# Redesigning a nanobody against a BlaI/MecI/CopY family regulator

The target was a BlaI/MecI/CopY family transcriptional regulator from Actinomycetes.

Target sequence: MKARNGDLQAAVLDVLWAAEEDLTVREVQQRLHTSRELAYNTVLTVLDTLFKKNLVKRRLLGRAFVYRPSDSREAHTAEVMAHTLDNGGDRSAALLHFVGKITEADLTALRQLIDSDDDKGTRS

Starting nanobody, numbered sequentially along the chain: QVQLVESVGGLVQPGDSLRLSCAASGPDVSKLDYAWFRQVPGKEREFVSHITVLGIKFYADSVEGRFTISRDSAKRTVYLQMNTLAPEDTAAYYCAAMPSDDGVEFDESNIVSWGQGTLVTVSS

Structure prediction before any mutation:
């Protein structure tokens, strides 16, 4: 099965978030674990797409360009959630459906975070 | 057997613009990546810009925003538009050709052909 563009973009970002250093196109290519070898130009095109979307940054390091993510995984996820909510129709209805789909543990954690902010605001 | 011939450079004033061209001849020139390098006498040759066969463009930090690389496959010509020139841009400029699938390392081992070089002088 051929990877969809969105799946490959996510896989490339996952490689960059896992890395302890900025990576070249070839290093990203080597770390991608797909069912088949991806061509160098396929990986380059995906990285260029991510760069134009401001999801990665690049710089010249010696004799090669290296890439890093623009944001942490968590910050990126939060941004995607916020944009989805803004563009998803009735915000209240979307939030209600989202609450119904997350785990009880995550809902409990969310409630604790909201309650903690209320306590903090009261005491400061 | 790929041969590259740069246009005549010139003497210009600070703030001026100049466009260099590089005519490519030989087998499969439309399937190559092209780059511009420059060299100040007594210093190592440095990367300026790179354009892939797919039209993806890269720039050194020192020229980004001021220089633009482009290619015209029908004319087998690569261009470097240099705007807002400054005395530090004074150098011999070289066109280079390299394989599109071998990576983006900017050293002589990846380059299959060099132009003869053309002098650009920006008066101080």
């Amino acid at each position: 099965m051929k990877a969809r563009n969105g799946d490959l973009q996510a896989a490339v970002l996952d490689v960059l978030w896992a890395a302890e250093e900025d990576l070249t196109v070839r290093e990203v290519q080597q770390r991608l674990h797909t069912s088949r070898e991806l061509a160098y130009n396929t990986v380059l095109t995906v990285l260029d797409t991510l760069f134009k979307k401001n999801l990665v940054k690049r710089r010249l390091l010696g004799r090669a360009f290296v890439y890093r993510p623009s944001d942490s995984r968590e910050a990126h996820t939060a941004e995607v959630m916020a944009h989805t909510l803004d563009n998803g129709g009735d915000r209240s209805a979307a939030l209600l459906h989202f609450v119904g789909k997350i785990t009880e543990a995550d809902l409990t954690a969310l409630r604790q975070l909201i309650d903690s902010d209320d306590d903090k605001g009261t005491r400061s | 057997q790929v041969q590259l011939v740069e246009s005549v450079g010139g003497l210009v004033q600070p703030g001026d613009s100049l466009r260099l061209s590089c005519a490519a001849s030989g087998p499969d020139v439309s399937k190559l990546d092209y780059a511009w390098f420059r060299q100040v006498p007594g210093k190592e040759r440095e990367f300026v810009s790179h354009i892939t066969v797919l039209g993806i463009k890269f720039y050194a930090d020192s020229v980004e925003g001021r220089f633009t690389i482009s290619r015209d496959s029908a004319k087998r010509t690569v261009y470097l538009q240099m705007n807002t020139l400054a005395p530090e841009d004074t150098a011999a400029y070289y066109c280079a050709a390299m394989p599109s699938d071998d990576g983006v390392e900017f050293d002589e081992s990846n380059i299959v052909s060099w132009g003869q070089g053309t002098l650009v002088t920006v008066s101080s």

Every structure and outcome here was computed, and binding was never measured.

## 1. L54I, D102K, V104P and E105D

In the binder's CDR2 loop, Leu54 rested against target Asn41. In CDR3, Asp102, Val104 and Glu105 only grazed the target, at Arg26, Tyr40 and the Arg63–Ala64 pair respectively.

Predicted affinity rose, and this candidate became the reference, the design on which further changes were built. Pro104 now lay against target Phe65, while the other new residues made faint contacts and binder Asp107 eased away from target Arg63. Proline may have stiffened the loop while offering the aromatic ring a nonpolar surface, though its contribution was not isolated.

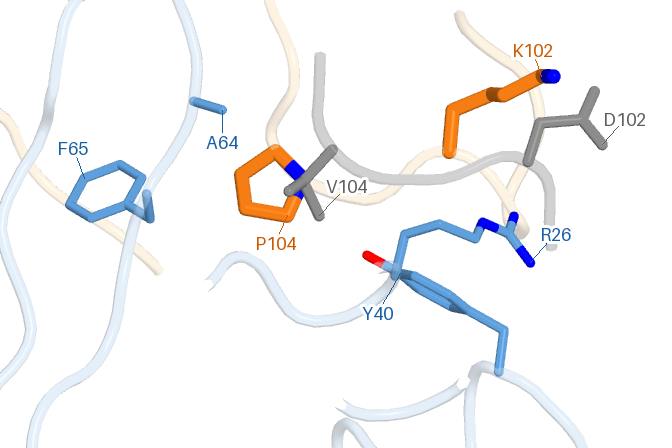
V104P and D102K beside target Arg26, Tyr40 and Phe65, with old side chains in gray, new ones in orange and target residues in blue. Here and below, any dashes link polar atoms that lie close in one sampled model; only those that persist from model to model count as bonds in the text.

## 2. I56Y, S100T, K102W and F106K

Binder Ile56 sat against target Leu44 and Asp48, while Ser100 and Lys102 skimmed the surface around target Tyr40. In CDR3, Phe106 nestled among target Leu60, Arg63 and Phe65, with a hydrogen bond between its backbone and that of Arg63.

The predicted loss was large, and the nanobody could no longer be placed reliably. Putting a charged lysine where a phenyl ring had covered nonpolar surface is a plausible cause, although the bulkier residues at 56 and 102 could also have contributed.

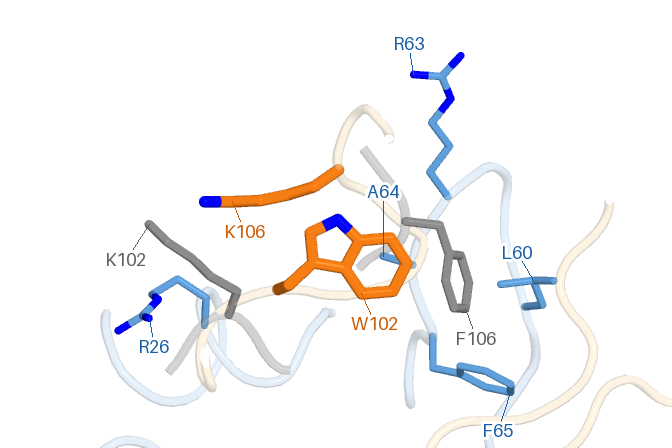
F106K and K102W, laid onto the reference's pose, near target Arg26, Leu60, Arg63 and Phe65.

## 3. I56V, F58W and E108D

In CDR2, Ile56 contacted target Leu44 and Asp48, and Phe58 leaned on target Arg58 and Phe65. In CDR3, Glu108 formed a salt bridge with target Arg63.

This candidate came out far behind in the prediction, with no dependable binding geometry. Each change kept its chemical class but altered size, suggesting a problem of fit, perhaps too little room for tryptophan.

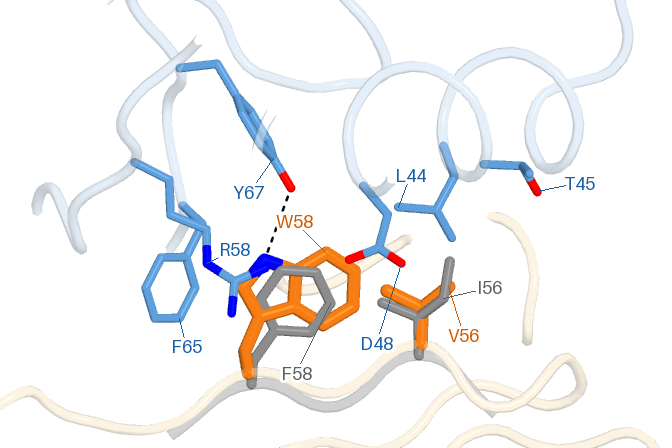
F58W and I56V with target Leu44, Asp48, Arg58 and Phe65.

## 4. S100I, K102L, D107S and E108P

These changes all fell in CDR3. Ser100 and Lys102 lightly touched the region around target Tyr40, Asp107 brushed target Arg63, and Glu108 paired with that arginine's charge.

Predicted affinity fell. Ile100 found no consistent partner, Leu102 and Ser107 stayed peripheral, and Pro108 met Arg63 without a salt bridge. The added hydrophobic side chains apparently found little to bury themselves against.

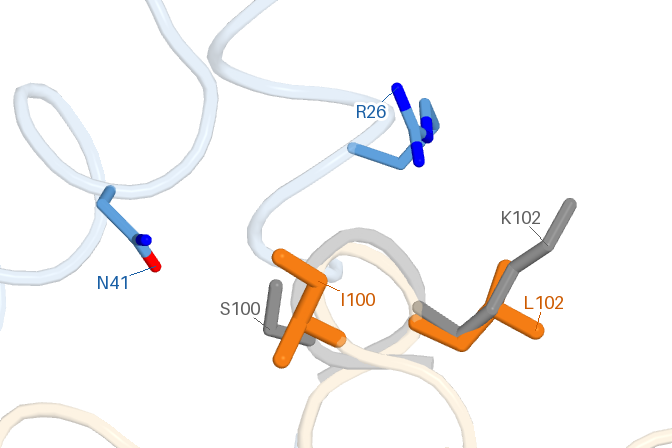
K102L and S100I near target Arg26 and Asn41.

## 5. F58L, D101Y, D105G and F106T

Binder Phe58 and Phe106 both pressed against target Phe65 and its neighbours. In CDR3, Asp101 made a backbone hydrogen bond to target Arg26, and Asp105 grazed target Arg63 and Ala64.

The modelled interface deteriorated sharply, leaving no trustworthy arrangement to inspect. Removing both rings probably stripped away the cover over Phe65, and glycine may have loosened the loop.

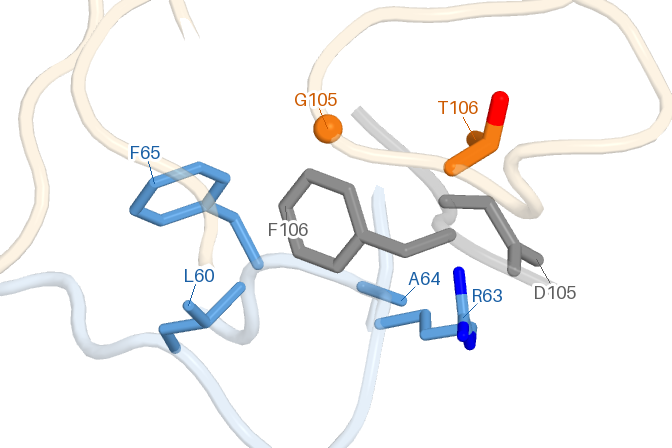
F106T and D105G beside target Leu60, Arg63, Ala64 and Phe65.

## 6. Y59F

Tyr59, in CDR2, made only glancing contact with target Phe65. This change removed its hydroxyl group.

Predicted affinity held about level, and the reference was kept. Phe59 was just as peripheral, suggesting that the hydroxyl had little part in the interface.

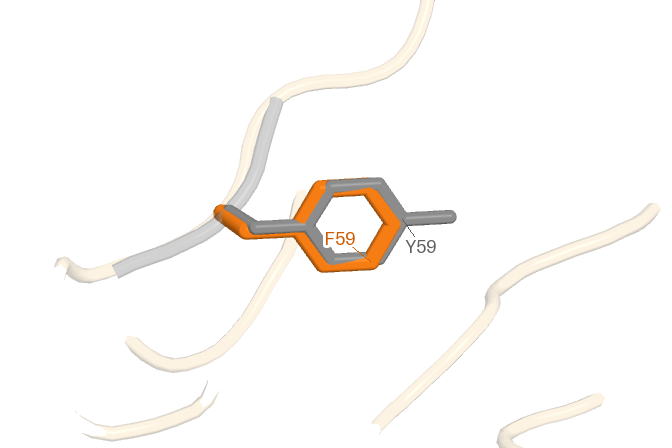
Y59F, with no target residue close enough to be drawn.

## 7. T52S, K57T and Y59F

Within CDR2, Thr52 brushed target Leu44, Lys57 hydrogen-bonded through its backbone to target Arg58, and Tyr59 skimmed target Phe65.

The result was a predicted gain, and all three changes entered the reference. Their own contacts stayed the same, but binder Asp101 acquired a salt bridge to target Arg26 and settled against target Tyr40. Since Y59F alone had been neutral, T52S or K57T probably mattered, though the local contacts do not show how.

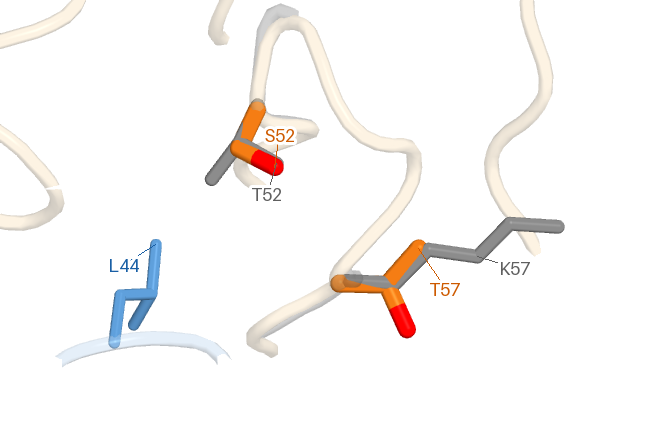
K57T and T52S with target Leu44.

## 8. F58Y

Binder Phe58 now lay among target Leu44, Arg58 and Phe65. Tyrosine added a hydroxyl to the tip of its ring.

Predicted affinity fell steeply. Tyr58 kept those neighbours and even formed a hydrogen bond to target Tyr67, so the contacts alone do not explain the loss. One possibility is that fitting a hydroxyl into this snug site, away from water, cost more than the bond repaid.

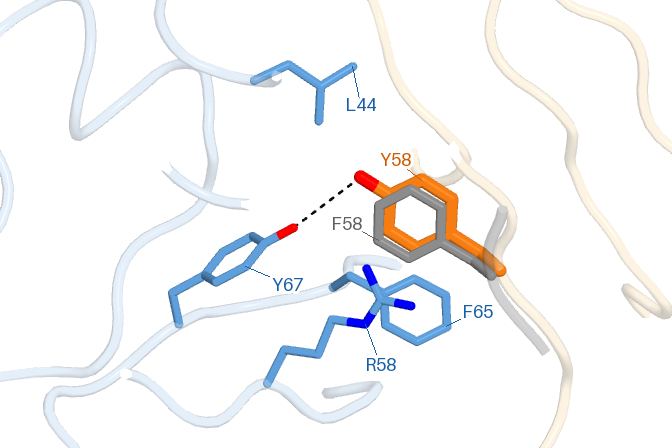
F58Y among target Leu44, Arg58, Phe65 and Tyr67.

## 9. G103K

Gly103, in CDR3, used its backbone to hydrogen-bond to target Tyr40.

Lysine here brought a large predicted loss. It only grazed target Arg26 and Tyr40, and the hydrogen bond disappeared. Binder Pro104 gained contact with Tyr40 but lost a backbone bond to target Phe65, while binder Asp101 lost its salt bridge and its Tyr40 contact. Such widespread effects suggest that the loop's shape depended on glycine, which allows turns that other residues resist.

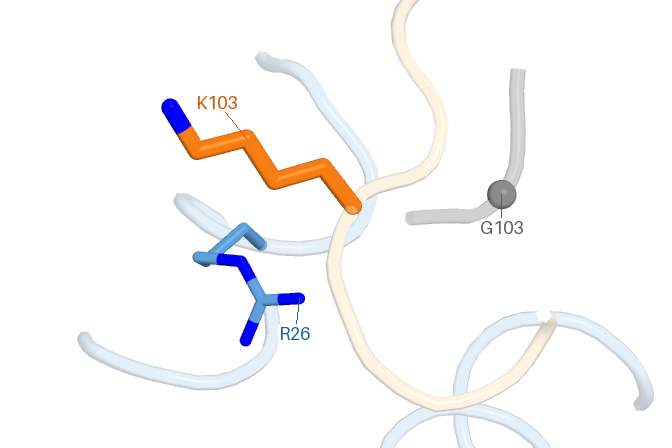
G103K near target Arg26, with the old binder laid onto the new pose.

## 10. I54L, I56Y and D101N

Binder Ile54 and Ile56 lay along a target helix, the first on Asn41 and the second on Leu44 and Asp48. Binder Asp101 engaged target Arg26 and Tyr40.

The candidate came out behind in the prediction. Leu54 still met Asn41, and Tyr56 added a hydrogen bond to target Thr45. Asn101 kept the backbone bond and the Tyr40 contact but lacked the salt bridge. Tyrosine may have suited the helix less well than compact isoleucine, though the three effects cannot be separated.

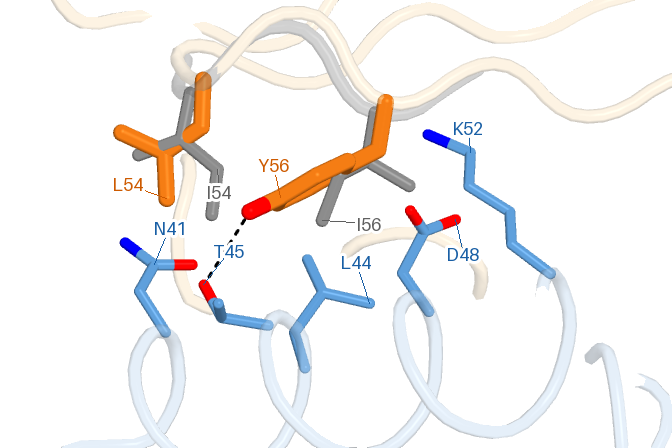
I56Y and I54L along target Asn41, Leu44, Thr45 and Asp48.

## 11. D107A

In the current reference, Asp107 of CDR3 formed a salt bridge with target Arg63. Alanine removed its charge.

The modelled interface improved, and D107A was carried forward. Ala107 hardly touched Arg63, binder Glu108 took over the salt bridge, and binder Lys102 gained a backbone hydrogen bond to target Tyr40. Removing one of two adjacent acids may have eased repulsion within the loop and let it settle.

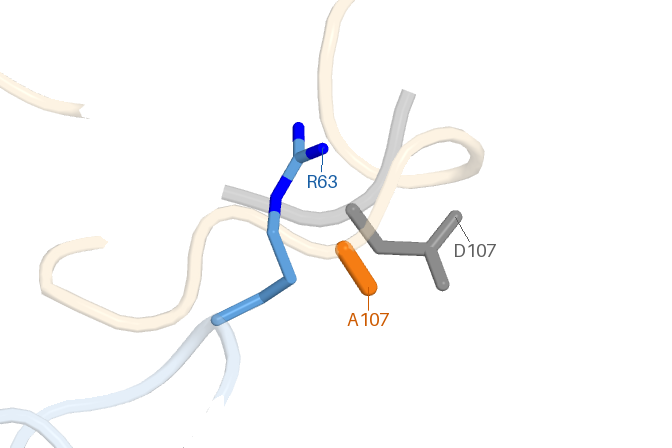
D107A beside target Arg63.

## 12. E108T

This change replaced binder Glu108, now the charged partner of target Arg63, with a short, neutral threonine.

The prediction was essentially a tie, so Glu108 stayed. Thr108 made only faint contact with the arginine, implying that the salt bridge added little, as is common for charge pairs exposed to water.

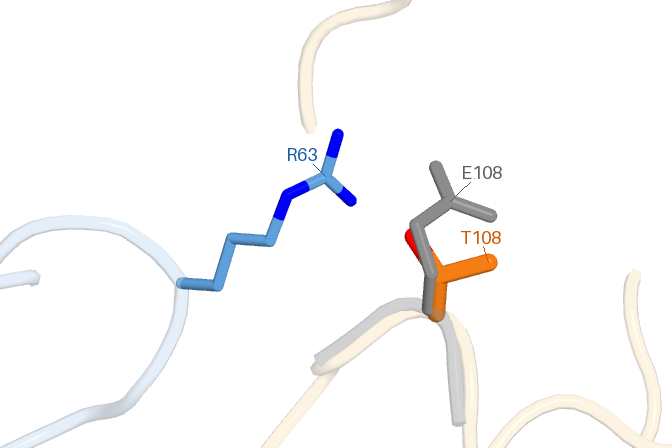
E108T beside target Arg63.

## 13. I56L, K102M, P104V and A107Y

Binder Ile56 contacted target Leu44 and Asp48. In CDR3, Lys102 bonded to target Tyr40 while sitting near the like charge of target Arg26, Pro104 rested on target Phe65, and Ala107 brushed target Arg63.

Predicted affinity dropped a long way. Leu56 kept its partners and Tyr107 leaned on Arg63, but Met102 and Gly103 lost their bonds to Tyr40, and Asp101 its salt bridge. Val104 made backbone bonds to Tyr40 and Phe65 yet no longer packed against the latter. A rearranged CDR3 probably outweighed any relief of charge repulsion.

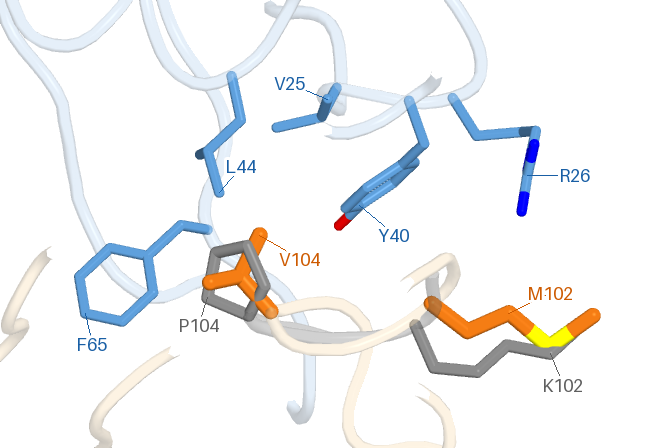
P104V and K102M near target Arg26, Tyr40 and Phe65.

## 14. I56F, F58S, S100H and K102S

Binder Ile56 and Phe58 shared target Leu44, with Phe58 also reaching target Arg58 and Phe65. In CDR3, Ser100 grazed target Tyr40 and Asn41, and Lys102 bonded to Tyr40.

A heavy predicted loss followed, and the binder's position became uncertain. Serine could hardly fill the space left by the ring at 58, making it a likely contributor.

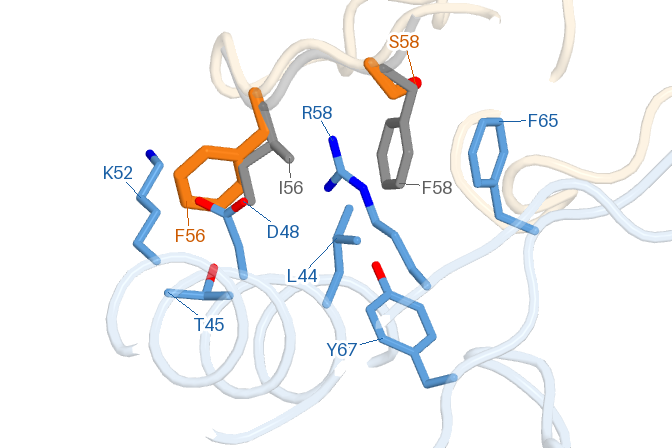
I56F and F58S, laid onto the reference's pose, with target Leu44, Asp48, Arg58 and Phe65.

## 15. I54V, I56T, S100K and D101Y

The CDR2 isoleucines at 54 and 56 covered target Asn41, Leu44 and Asp48. In CDR3, Ser100 skimmed the same helix, and Asp101 held target Arg26 and Tyr40.

This candidate finished well behind in the prediction, without a credible docked structure. Smaller side chains may have uncovered the helix, while adding lysine and removing aspartate made the loop more positive near Arg26.

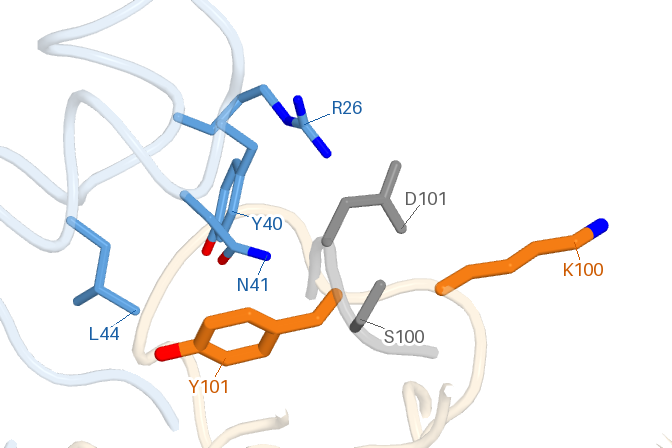
D101Y and S100K, laid onto the reference's pose, near target Arg26, Tyr40 and Asn41.

## 16. S52R, F58Y, S100T and A107I

Binder Ser52, Ser100 and Ala107 made light contacts around target Leu44, Tyr40 and Arg63 respectively. Binder Phe58 sat among target Leu44, Arg58 and Phe65.

The modelled interface deteriorated badly, and no reliable placement emerged. F58Y had already been costly alone and may account for much of this, while a long arginine at 52 could have added crowding.

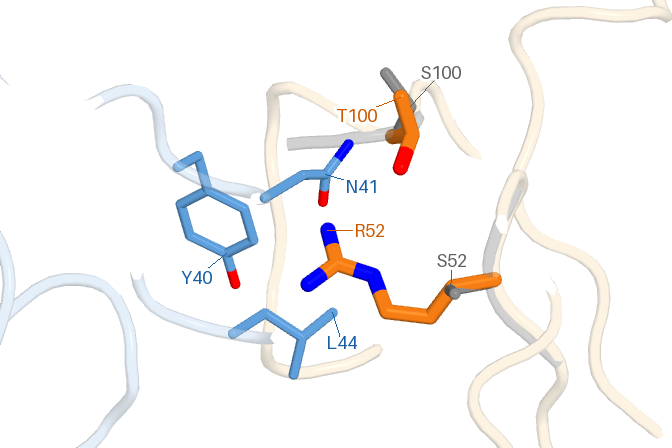
S100T and S52R, laid onto the reference's pose, with target Tyr40, Asn41 and Leu44.

## 17. D101T

Binder Asp101 held target Arg26 through both a salt bridge and a backbone hydrogen bond, and lay against target Tyr40.

Predicted affinity scarcely moved, and the reference stood. Thr101 preserved the backbone bond and the Tyr40 contact, while the salt bridge vanished, as did binder Lys102's bond to Tyr40. Both lost interactions therefore seemed dispensable.

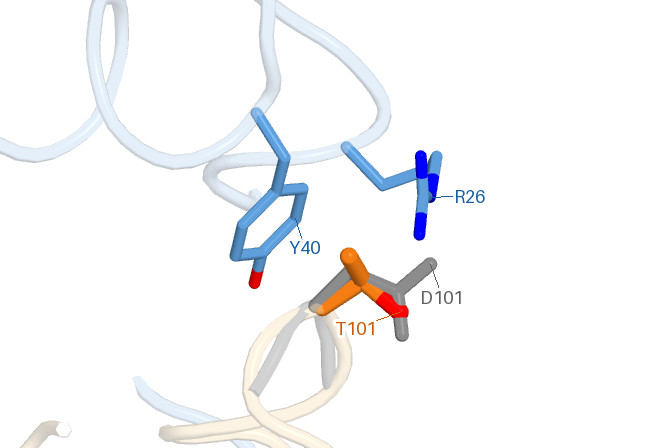
D101T with target Arg26 and Tyr40.

## The best design and what the predictions favored

Candidate 11 was the best overall, far ahead of the start in the prediction and with a confidently modelled interface. It carried T52S, L54I, K57T, Y59F, D102K, V104P, E105D and D107A.

Final sequence: QVQLVESVGGLVQPGDSLRLSCAASGPDVSKLDYAWFRQVPGKEREFVSHISVIGITFFADSVEGRFTISRDSAKRTVYLQMNTLAPEDTAAYYCAAMPSDKGPDFAESNIVSWGQGTLVTVSS

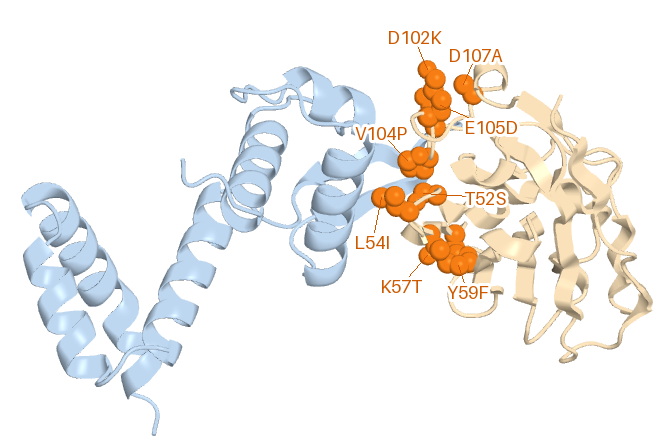
The whole final complex, with the target in pale blue, the binder in pale orange and side chains that differ from the start as orange spheres.

The predictions favored nonpolar cover around target Phe65, supplied by binder Phe47 in the framework, Phe58 in CDR2, and Pro104 and Phe106 in CDR3. The evidence was clearest for Phe58, where even an added hydroxyl was costly. Along the target helix bearing Asn41, Leu44 and Asp48, the best design used isoleucines at 54 and 56. Every candidate that replaced Ile56 or Phe106 lost ground, though always alongside other changes.

CDR3 appeared to need a shape that presented its backbone to target Arg26, Tyr40, Arg63 and Phe65, with glycine at 103 and probably proline at 104. Salt bridges counted for less: threonine served about as well as the acid at either 101 or 108, and alanine beat aspartate at 107.

For this target, the predictions thus favored keeping the phenylalanine cluster, branched hydrophobic residues on the helix, the Gly103–Pro104 pair and a small, neutral residue at 107. They argued against polar groups at 58, a long side chain at 103, and trading close packing for an extra hydrogen bond.